User: What surface does this minibinder cover on CSON015017, a protein from Culicoides?

Target: MKVFLLILIVGLTSAEYKIKNFNDLMLYHDECGTENNTPADALAKYKKQKYEANDASYCHIYCLSKKIGVFDDESGILVNNWVQQVVEANHKTVDEIKPIIEKCATDIAQFKENKCLWAFKGFMCTRQAGYEVIERKVKGKKY

Starting binder: MSVDEQIDQLEDQLKAVQHAKNAGKISSAEFRQKLRELKAQLEELLKQADAEQADEIEAIIYFIMNFLD

Predicted complex (target, then binder):
């Protein structure tokens, strides 16, 4: 069975988390905009990090965080993946970042029943600690 | 001081206010008041900003507003 062997090989190569960059993020913005039927003007705002405190913004971040691979519906923050993204984006160390993300995961646990808000609180907790989740610099310009 | 430098300075001030809040050195009420002051300064700077600078300043204002609800 060649199909069985190919599935097994793909499974093994997909085990490790792959860091996402700014170009990945822009693709996910478009995909999430499509999935959520986001108006073009709102999507343009989200691409510039202009998130209003409303359900549409929460669900956009929820969609992004799942596509980035740092959040899922059962666990919330996928701590190891989230730490890797923040370490890369901010040029910090695992030792600096991991305790902060673990605390964020604990602090937001109360929001588990509202998946959109749960993901958004993880994003905001990280930003409140002073860190970006994905690097925002392209060609030396901060976005 | 250029608009870009003023944006950087206001971001540094925001980080300092965030660190003070996270360390328990200021109350939630003090935190919100300092955020309102930063927001007002960002809004004033926005008047001098080009389109790219305005996007950056507005992203900071939107971030701040999530704590002022």
């Amino acid at each position: 069975m060649k199909v069985f062997l190919l599935i097994l090989i793909v499974g093994l190569t997909s085990a490790e988390y792959k860091i996402k960059n700014f170009n990945d993020l822009m693709l996910y913005h478009d995909e999430c905009g499509t999935e959520n039927n986001t108006p073009a003007d709102a999507l343009a705002k989200y691409k510039k990090q202009k998130y209003e405190a409303n359900d549409a913004s929460y669900c956009h971040i929820y969609c992004l965080s799942k596509k980035i691979g740092v959040f899922d519906d059962e666990s919330g923050i996928l701590v190891n993946n989230w730490v890797q993204q923040v370490v890369e984006a901010n040029h910090k160390t695992v030792d600096e970042i991991k305790p902060i993300i673990e605390k964020c995961a604990t602090d937001i646990a109360q929001f588990k029943e509202n998946k959109c808000l749960w993901a958004f609180k993880g994003f905001m907790c990280t930003r409140q600690a002073g860190y970006e989740v994905i690097e925002r610099k392209v060609k030396g310009k901060k976005y | 001081m250029s608009v870009d430098e003023q944006i950087d300075q206001l971001e540094d001030q925001l980080k300092a206010v965030q660190h003070a809040k996270n360390a328990g050195k200021i109350s939630s009420a003090e935190f919100r008041q300092k955020l309102r002051e930063l927001k007002a300064q960002l809004e004033e700077l926005l008047k001098q900003a080009d389109a790219e600078q305005a996007d950056e300043i507005e992203a900071i204002i939107y971030f701040i507003m999530n704590f002022l609800d």

Expert: It covers a lysine-rich stretch of the target from K45 to A53, a helical patch including F120, M124, R127 and Q128, and K141 and K142 near the C-terminus. The binder's third helix makes most of the contacts, with help from its first. All structures and outcomes here are computed predictions, not measurements. Each round changes the binder and is compared with the template, the best design so far.

User: What does Y62→Q do to the starting design?

Expert: Predicted binding is far weaker. The tyrosine lies against the target's K50 and E52, and a flat ring suits the carbon stems of such side chains. Glutamine yields no reliable placement of the binder, so the ring's importance is only an inference.

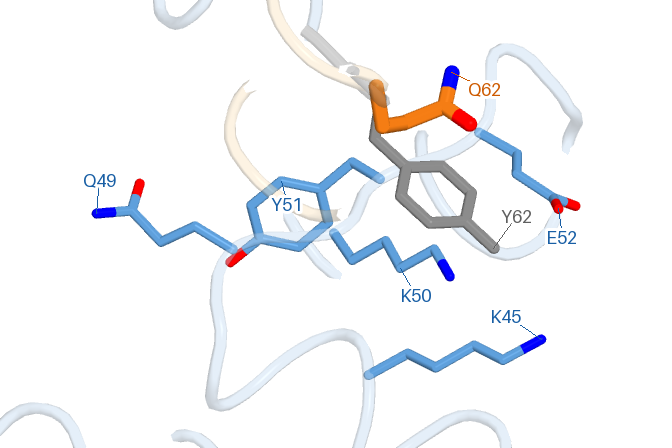
Y62→Q near target K50 and E52, with the old side chain gray, the new one orange and target residues blue. Each close-up shows one of several predicted models, with close polar atoms joined by dashes; some don't hold up in repeat predictions, and the text doesn't count them.

User: How about E11→Y + D55→Q?

Expert: The pair is expected to hurt badly. Binder E11 forms a salt bridge with target K142, and D55 with target K48 and K50. Both replacements are neutral, and the resulting complex is too uncertain to read. Lost charge pairing is plausible, but neither change can be singled out.

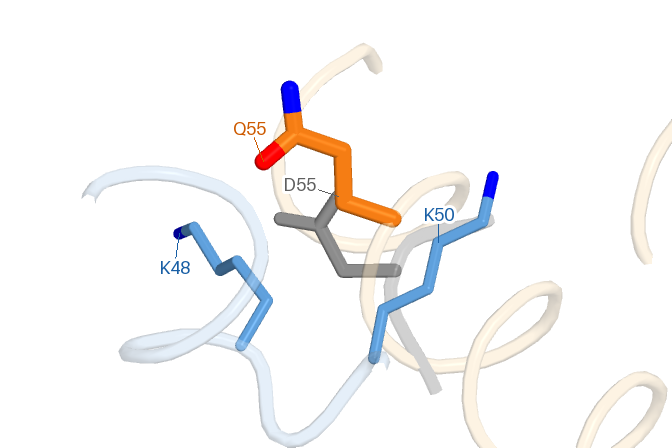
D55→Q beside target K48 and K50.

User: And E58→I?

Expert: Predicted binding becomes much weaker. The glutamate rests against target K50 and pairs with its charge. Isoleucine offers only hydrocarbon, and no dependable binding arrangement emerges, which suggests that the lysine needs an acidic partner here.

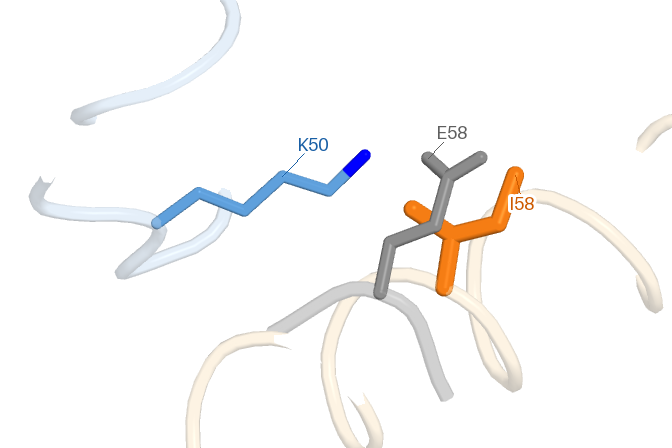
E58→I beside target K50.

User: What happens with F67→M?

Expert: Predicted binding is stronger, and this becomes the template. Phenylalanine touches target M124 and Q128, whereas methionine touches only Q128. Binder Q18 also loses its side-chain contacts with Q128. These losses don't explain the gain, though a slim, flexible side chain may fit here more easily than a rigid ring.

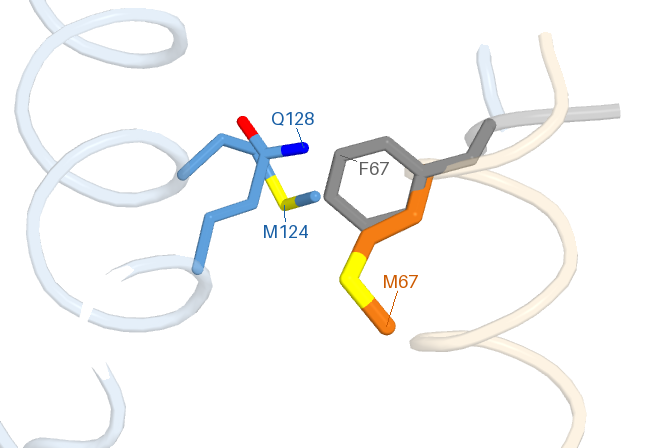
F67→M with target M124 and Q128.

User: With M67 in place, what about K15→N + E56→L?

Expert: Predicted binding is about the same, so the template stays. Binder K15 only grazes target G130, and asparagine finds no lasting partner. Leucine at 56 still leans on target K142 but gives up glutamate's salt bridge, while binder D69 gains contact with target A53. That bridge seems dispensable, at least in this combination.

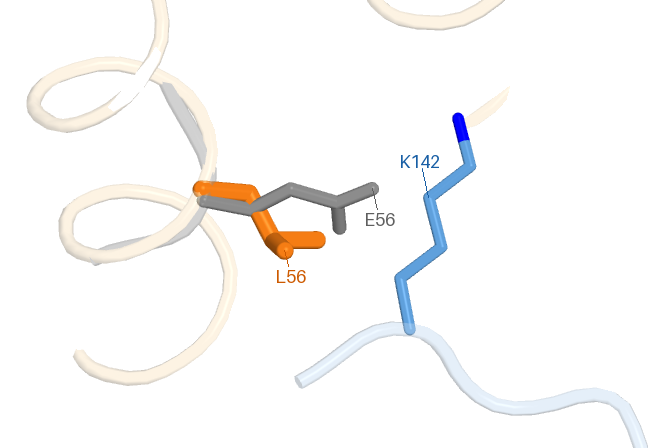
E56→L beside target K142.

User: What does D55→N do?

Expert: It is expected to hurt greatly. Aspartate's salt bridges to target K48 and K50 give way to a hydrogen bond with K50, and binder E58 loses its packing against that lysine. Some first-helix contacts rearrange too. Asparagine is nearly the same size as aspartate, so the missing negative charge is the likely cause.

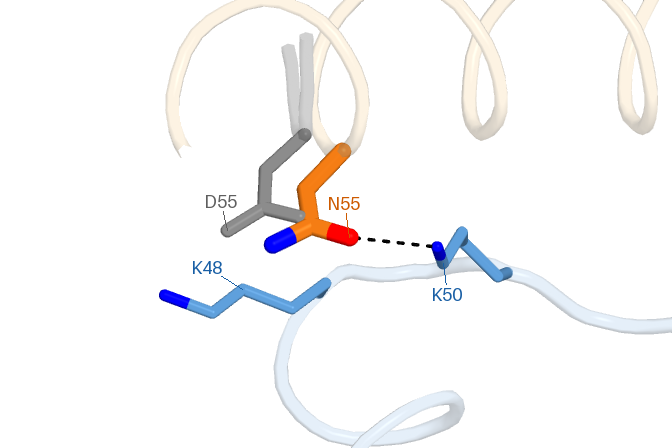
D55→N with target K48 and K50.

User: And Y62→L + N66→D?

Expert: Together they leave predicted binding far weaker. In this template, Y62 hydrogen-bonds to target K45 and lies along K50 and E52, but leucine reaches only K50. Binder N66 bonds to the backbone of target Y51 and sits against F120 and M124, while aspartate bonds to Q128 instead as the binder moves. Losing the ring could be costly, as could bringing a charge to a nonpolar patch.

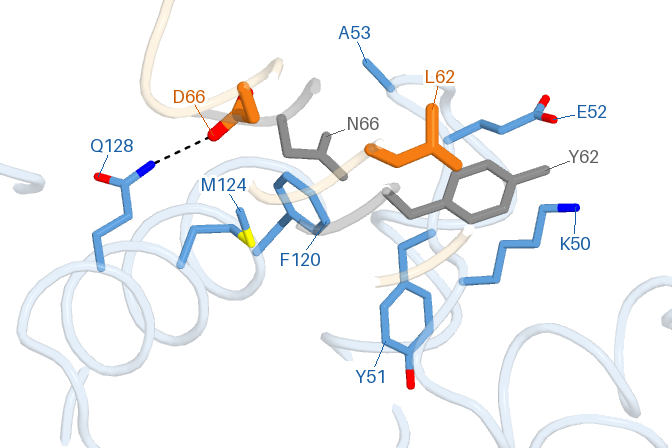
Y62→L + N66→D with target K50, Y51, E52, F120, M124 and Q128.

User: What about E52→D, at the binder's own position 52?

Expert: Predicted binding hardly moves, and the template is kept. Both acids form a salt bridge with target K141, whose flexible side chain can presumably accommodate the shorter partner.

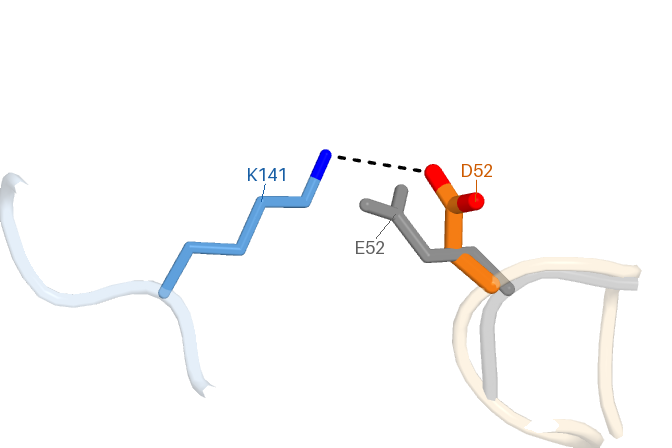
Binder E52→D beside target K141.

User: How does H19→Y + F63→Y fare?

Expert: Much weaker binding is predicted. Binder H19 has no consistent partner, and tyrosine there just brushes target A129 and G130. At 63, tyrosine keeps phenylalanine's contacts with target M124 and R127 and adds hydrogen bonds to the backbone of R127 and Q128. The added contacts don't account for the drop, and either change could be responsible.

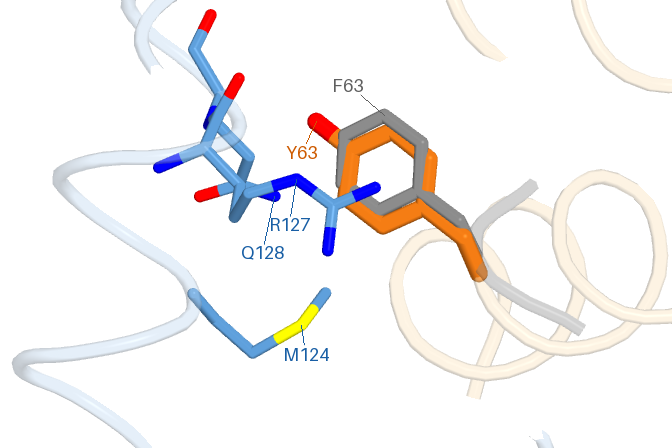
F63→Y with target M124, R127 and Q128.

User: What does Y62→Q do in the template carrying M67?

Expert: Here too, it is expected to hurt severely. Glutamine touches target K50, Y51 and E52 but lacks tyrosine's hydrogen bond to K45. Binder D55 loses its hold on K50, and binder N22 its bond to the backbone of target Q128. The ring may help seat the residues around it.

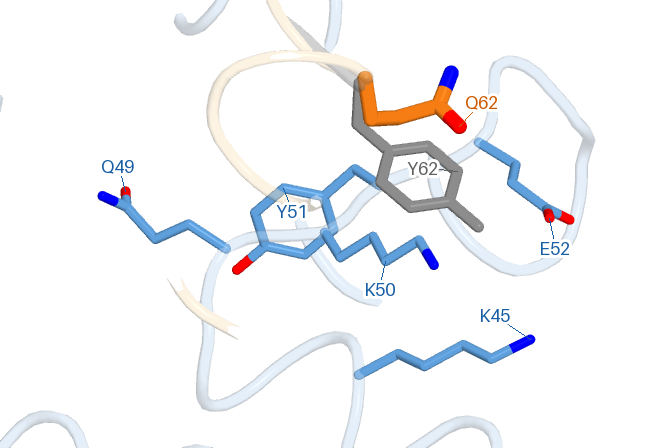
Y62→Q among target K45, K50, Y51 and E52.

User: And Y62→F?

Expert: Predicted binding is essentially unchanged, so the template retains tyrosine. Phenylalanine cannot hydrogen-bond to target K45, yet it nestles against K45, K50, Y51 and E52. Alongside the glutamine and leucine results, this suggests that the aromatic ring matters more than the hydroxyl.

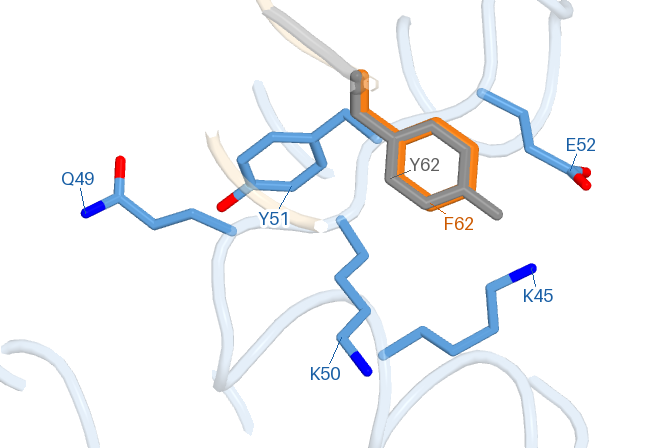
Y62→F among target K45, K50, Y51 and E52.

User: What comes of H19→D?

Expert: Predicted binding ends up far weaker. Unlike the histidine, aspartate finds a partner, forming a salt bridge with target K92. However, the binder settles in a different position, and its Q18 and N22 lose their hydrogen bonds to the target backbone at R127 and Q128. The new attraction may draw it away from a better fit.

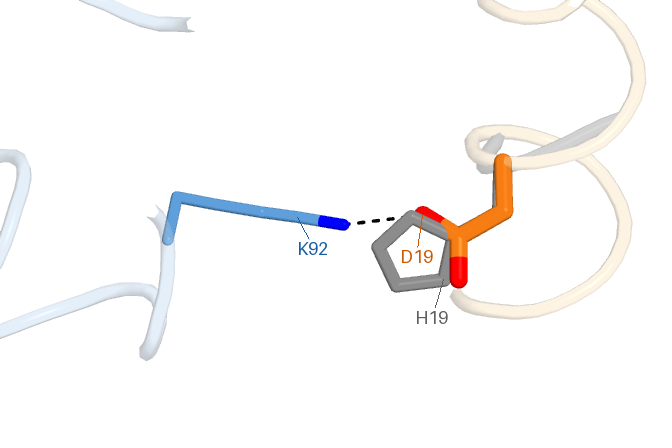
H19→D with target K92, the old binder overlaid on the new pose.

User: How about Q18→L + D55→K?

Expert: This combination is expected to hurt heavily, and it gives no trustworthy picture of the complex. Leucine cannot reproduce glutamine's hydrogen bonds to the backbone of target R127 and Q128. Lysine at 55 would face the like charges of target K48 and K50. Given D55→N, that reversal could be enough, but leucine's share is unknown.

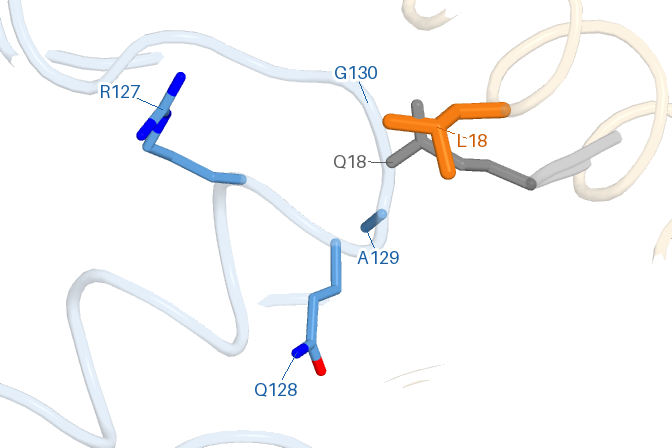
Q18→L near target R127, Q128, A129 and G130.

User: And E11→Q + A59→G?

Expert: Predicted binding is much weaker. Glutamine gives up the salt bridge to target K142, and glycine only skims target K48, Q49 and K50, where alanine sits against Q49. The binder repositions, and its N66 loses contact with target Y51 and F120. Glycine also tends to destabilize helices, so charge, packing or helix stability could each contribute.

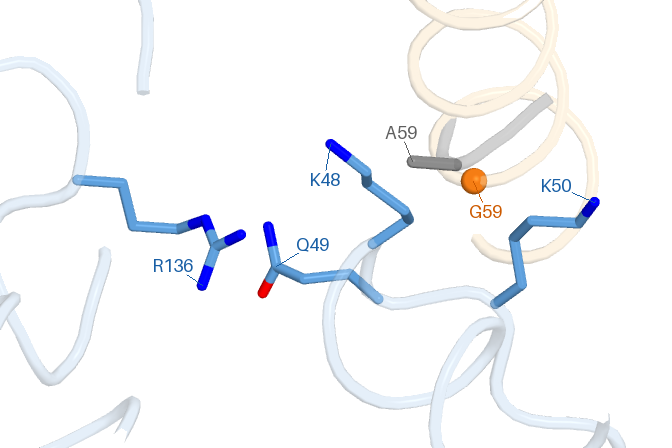
A59→G near target K48, Q49 and K50.

User: What does F63→V do?

Expert: It is expected to hurt a great deal. Valine still touches target M124 and R127 and adds Q128, but binder Q18 and N22 lose their hydrogen bonds to the Q128 backbone. The smaller side chain probably fills this space less well than the ring.

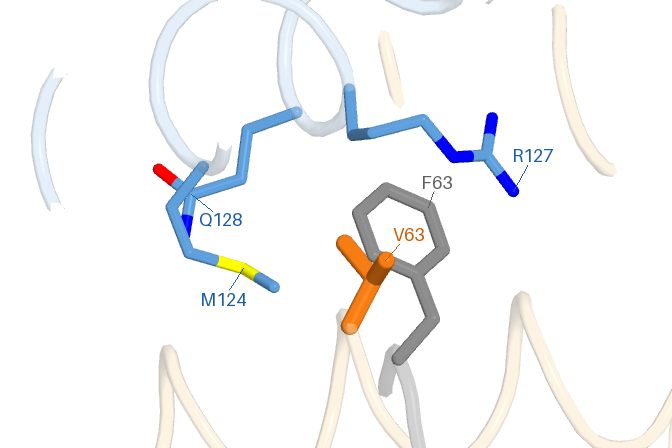
F63→V with target M124, R127 and Q128.

User: What about Q18→N + N66→V?

Expert: The pair is expected to help, and it becomes the template, with M67 carried along. Asparagine at 18 rests against target Q128 without glutamine's backbone hydrogen bonds. Valine at 66 gives up the bond to target Y51, keeps F120 and M124, and adds target E52. Binder F63 also gains contact with target Q128, and binder D69 with target A53. A nonpolar side chain plausibly suits F120 and M124, but neither change is tested alone.

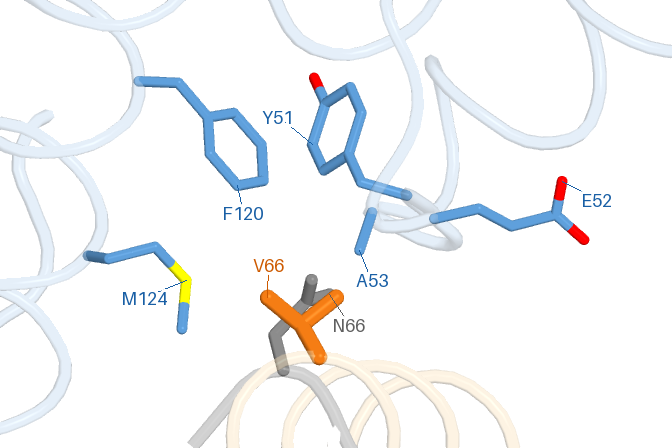
N66→V with target Y51, E52, F120 and M124.

User: And M67→F on that template?

Expert: Weaker binding is predicted, so methionine stays. The ring regains target M124 alongside Q128, but binder V66 loses target E52 and binder D69 loses target A53. Its bulk may disturb how the end of the helix sits. Methionine is thus favored in both backgrounds.

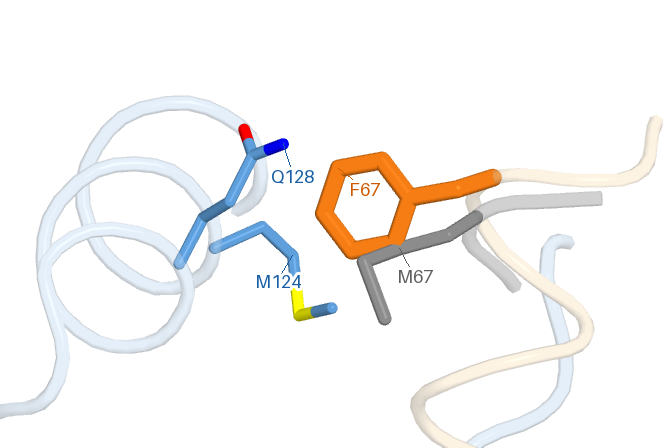
M67→F with target M124 and Q128.

User: Which design is best overall?

Expert: The one carrying Q18→N + N66→V + F67→M. Its predicted binding is far stronger than the starting design's, and its interface is modelled with confidence.

Final binder: MSVDEQIDQLEDQLKAVNHAKNAGKISSAEFRQKLRELKAQLEELLKQADAEQADEIEAIIYFIMVMLD

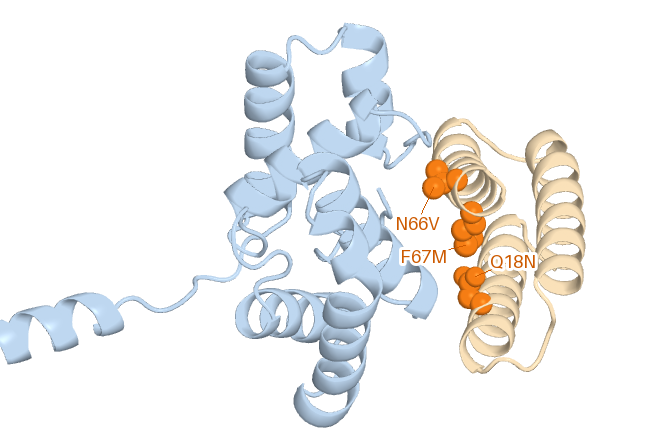
The final complex, with the target pale blue, the binder pale orange and the side chains that differ from the start as orange spheres.

User: What does this target want from a binder?

Expert: The predictions favor acids at binder positions 55 and 58, facing target K48 and K50, and an aromatic ring at 62, either tyrosine or phenylalanine, along target K50 and E52. Against the target's helical patch, they favor phenylalanine at 63 and methionine at 67. Valine at 66, beside target F120 and M124, and asparagine at 18, beside Q128, are favored as a pair. Binder E11 and A59 seem worth keeping, though they are changed only in combinations, while positions 15, 52 and 56 appear more tolerant.

The predictions argue against neutralizing 55 or 58, removing the ring at 62 or 63, or placing an acid at 19. They also show that an extra salt bridge or hydrogen bond is no guarantee of stronger predicted binding, especially when it displaces existing contacts.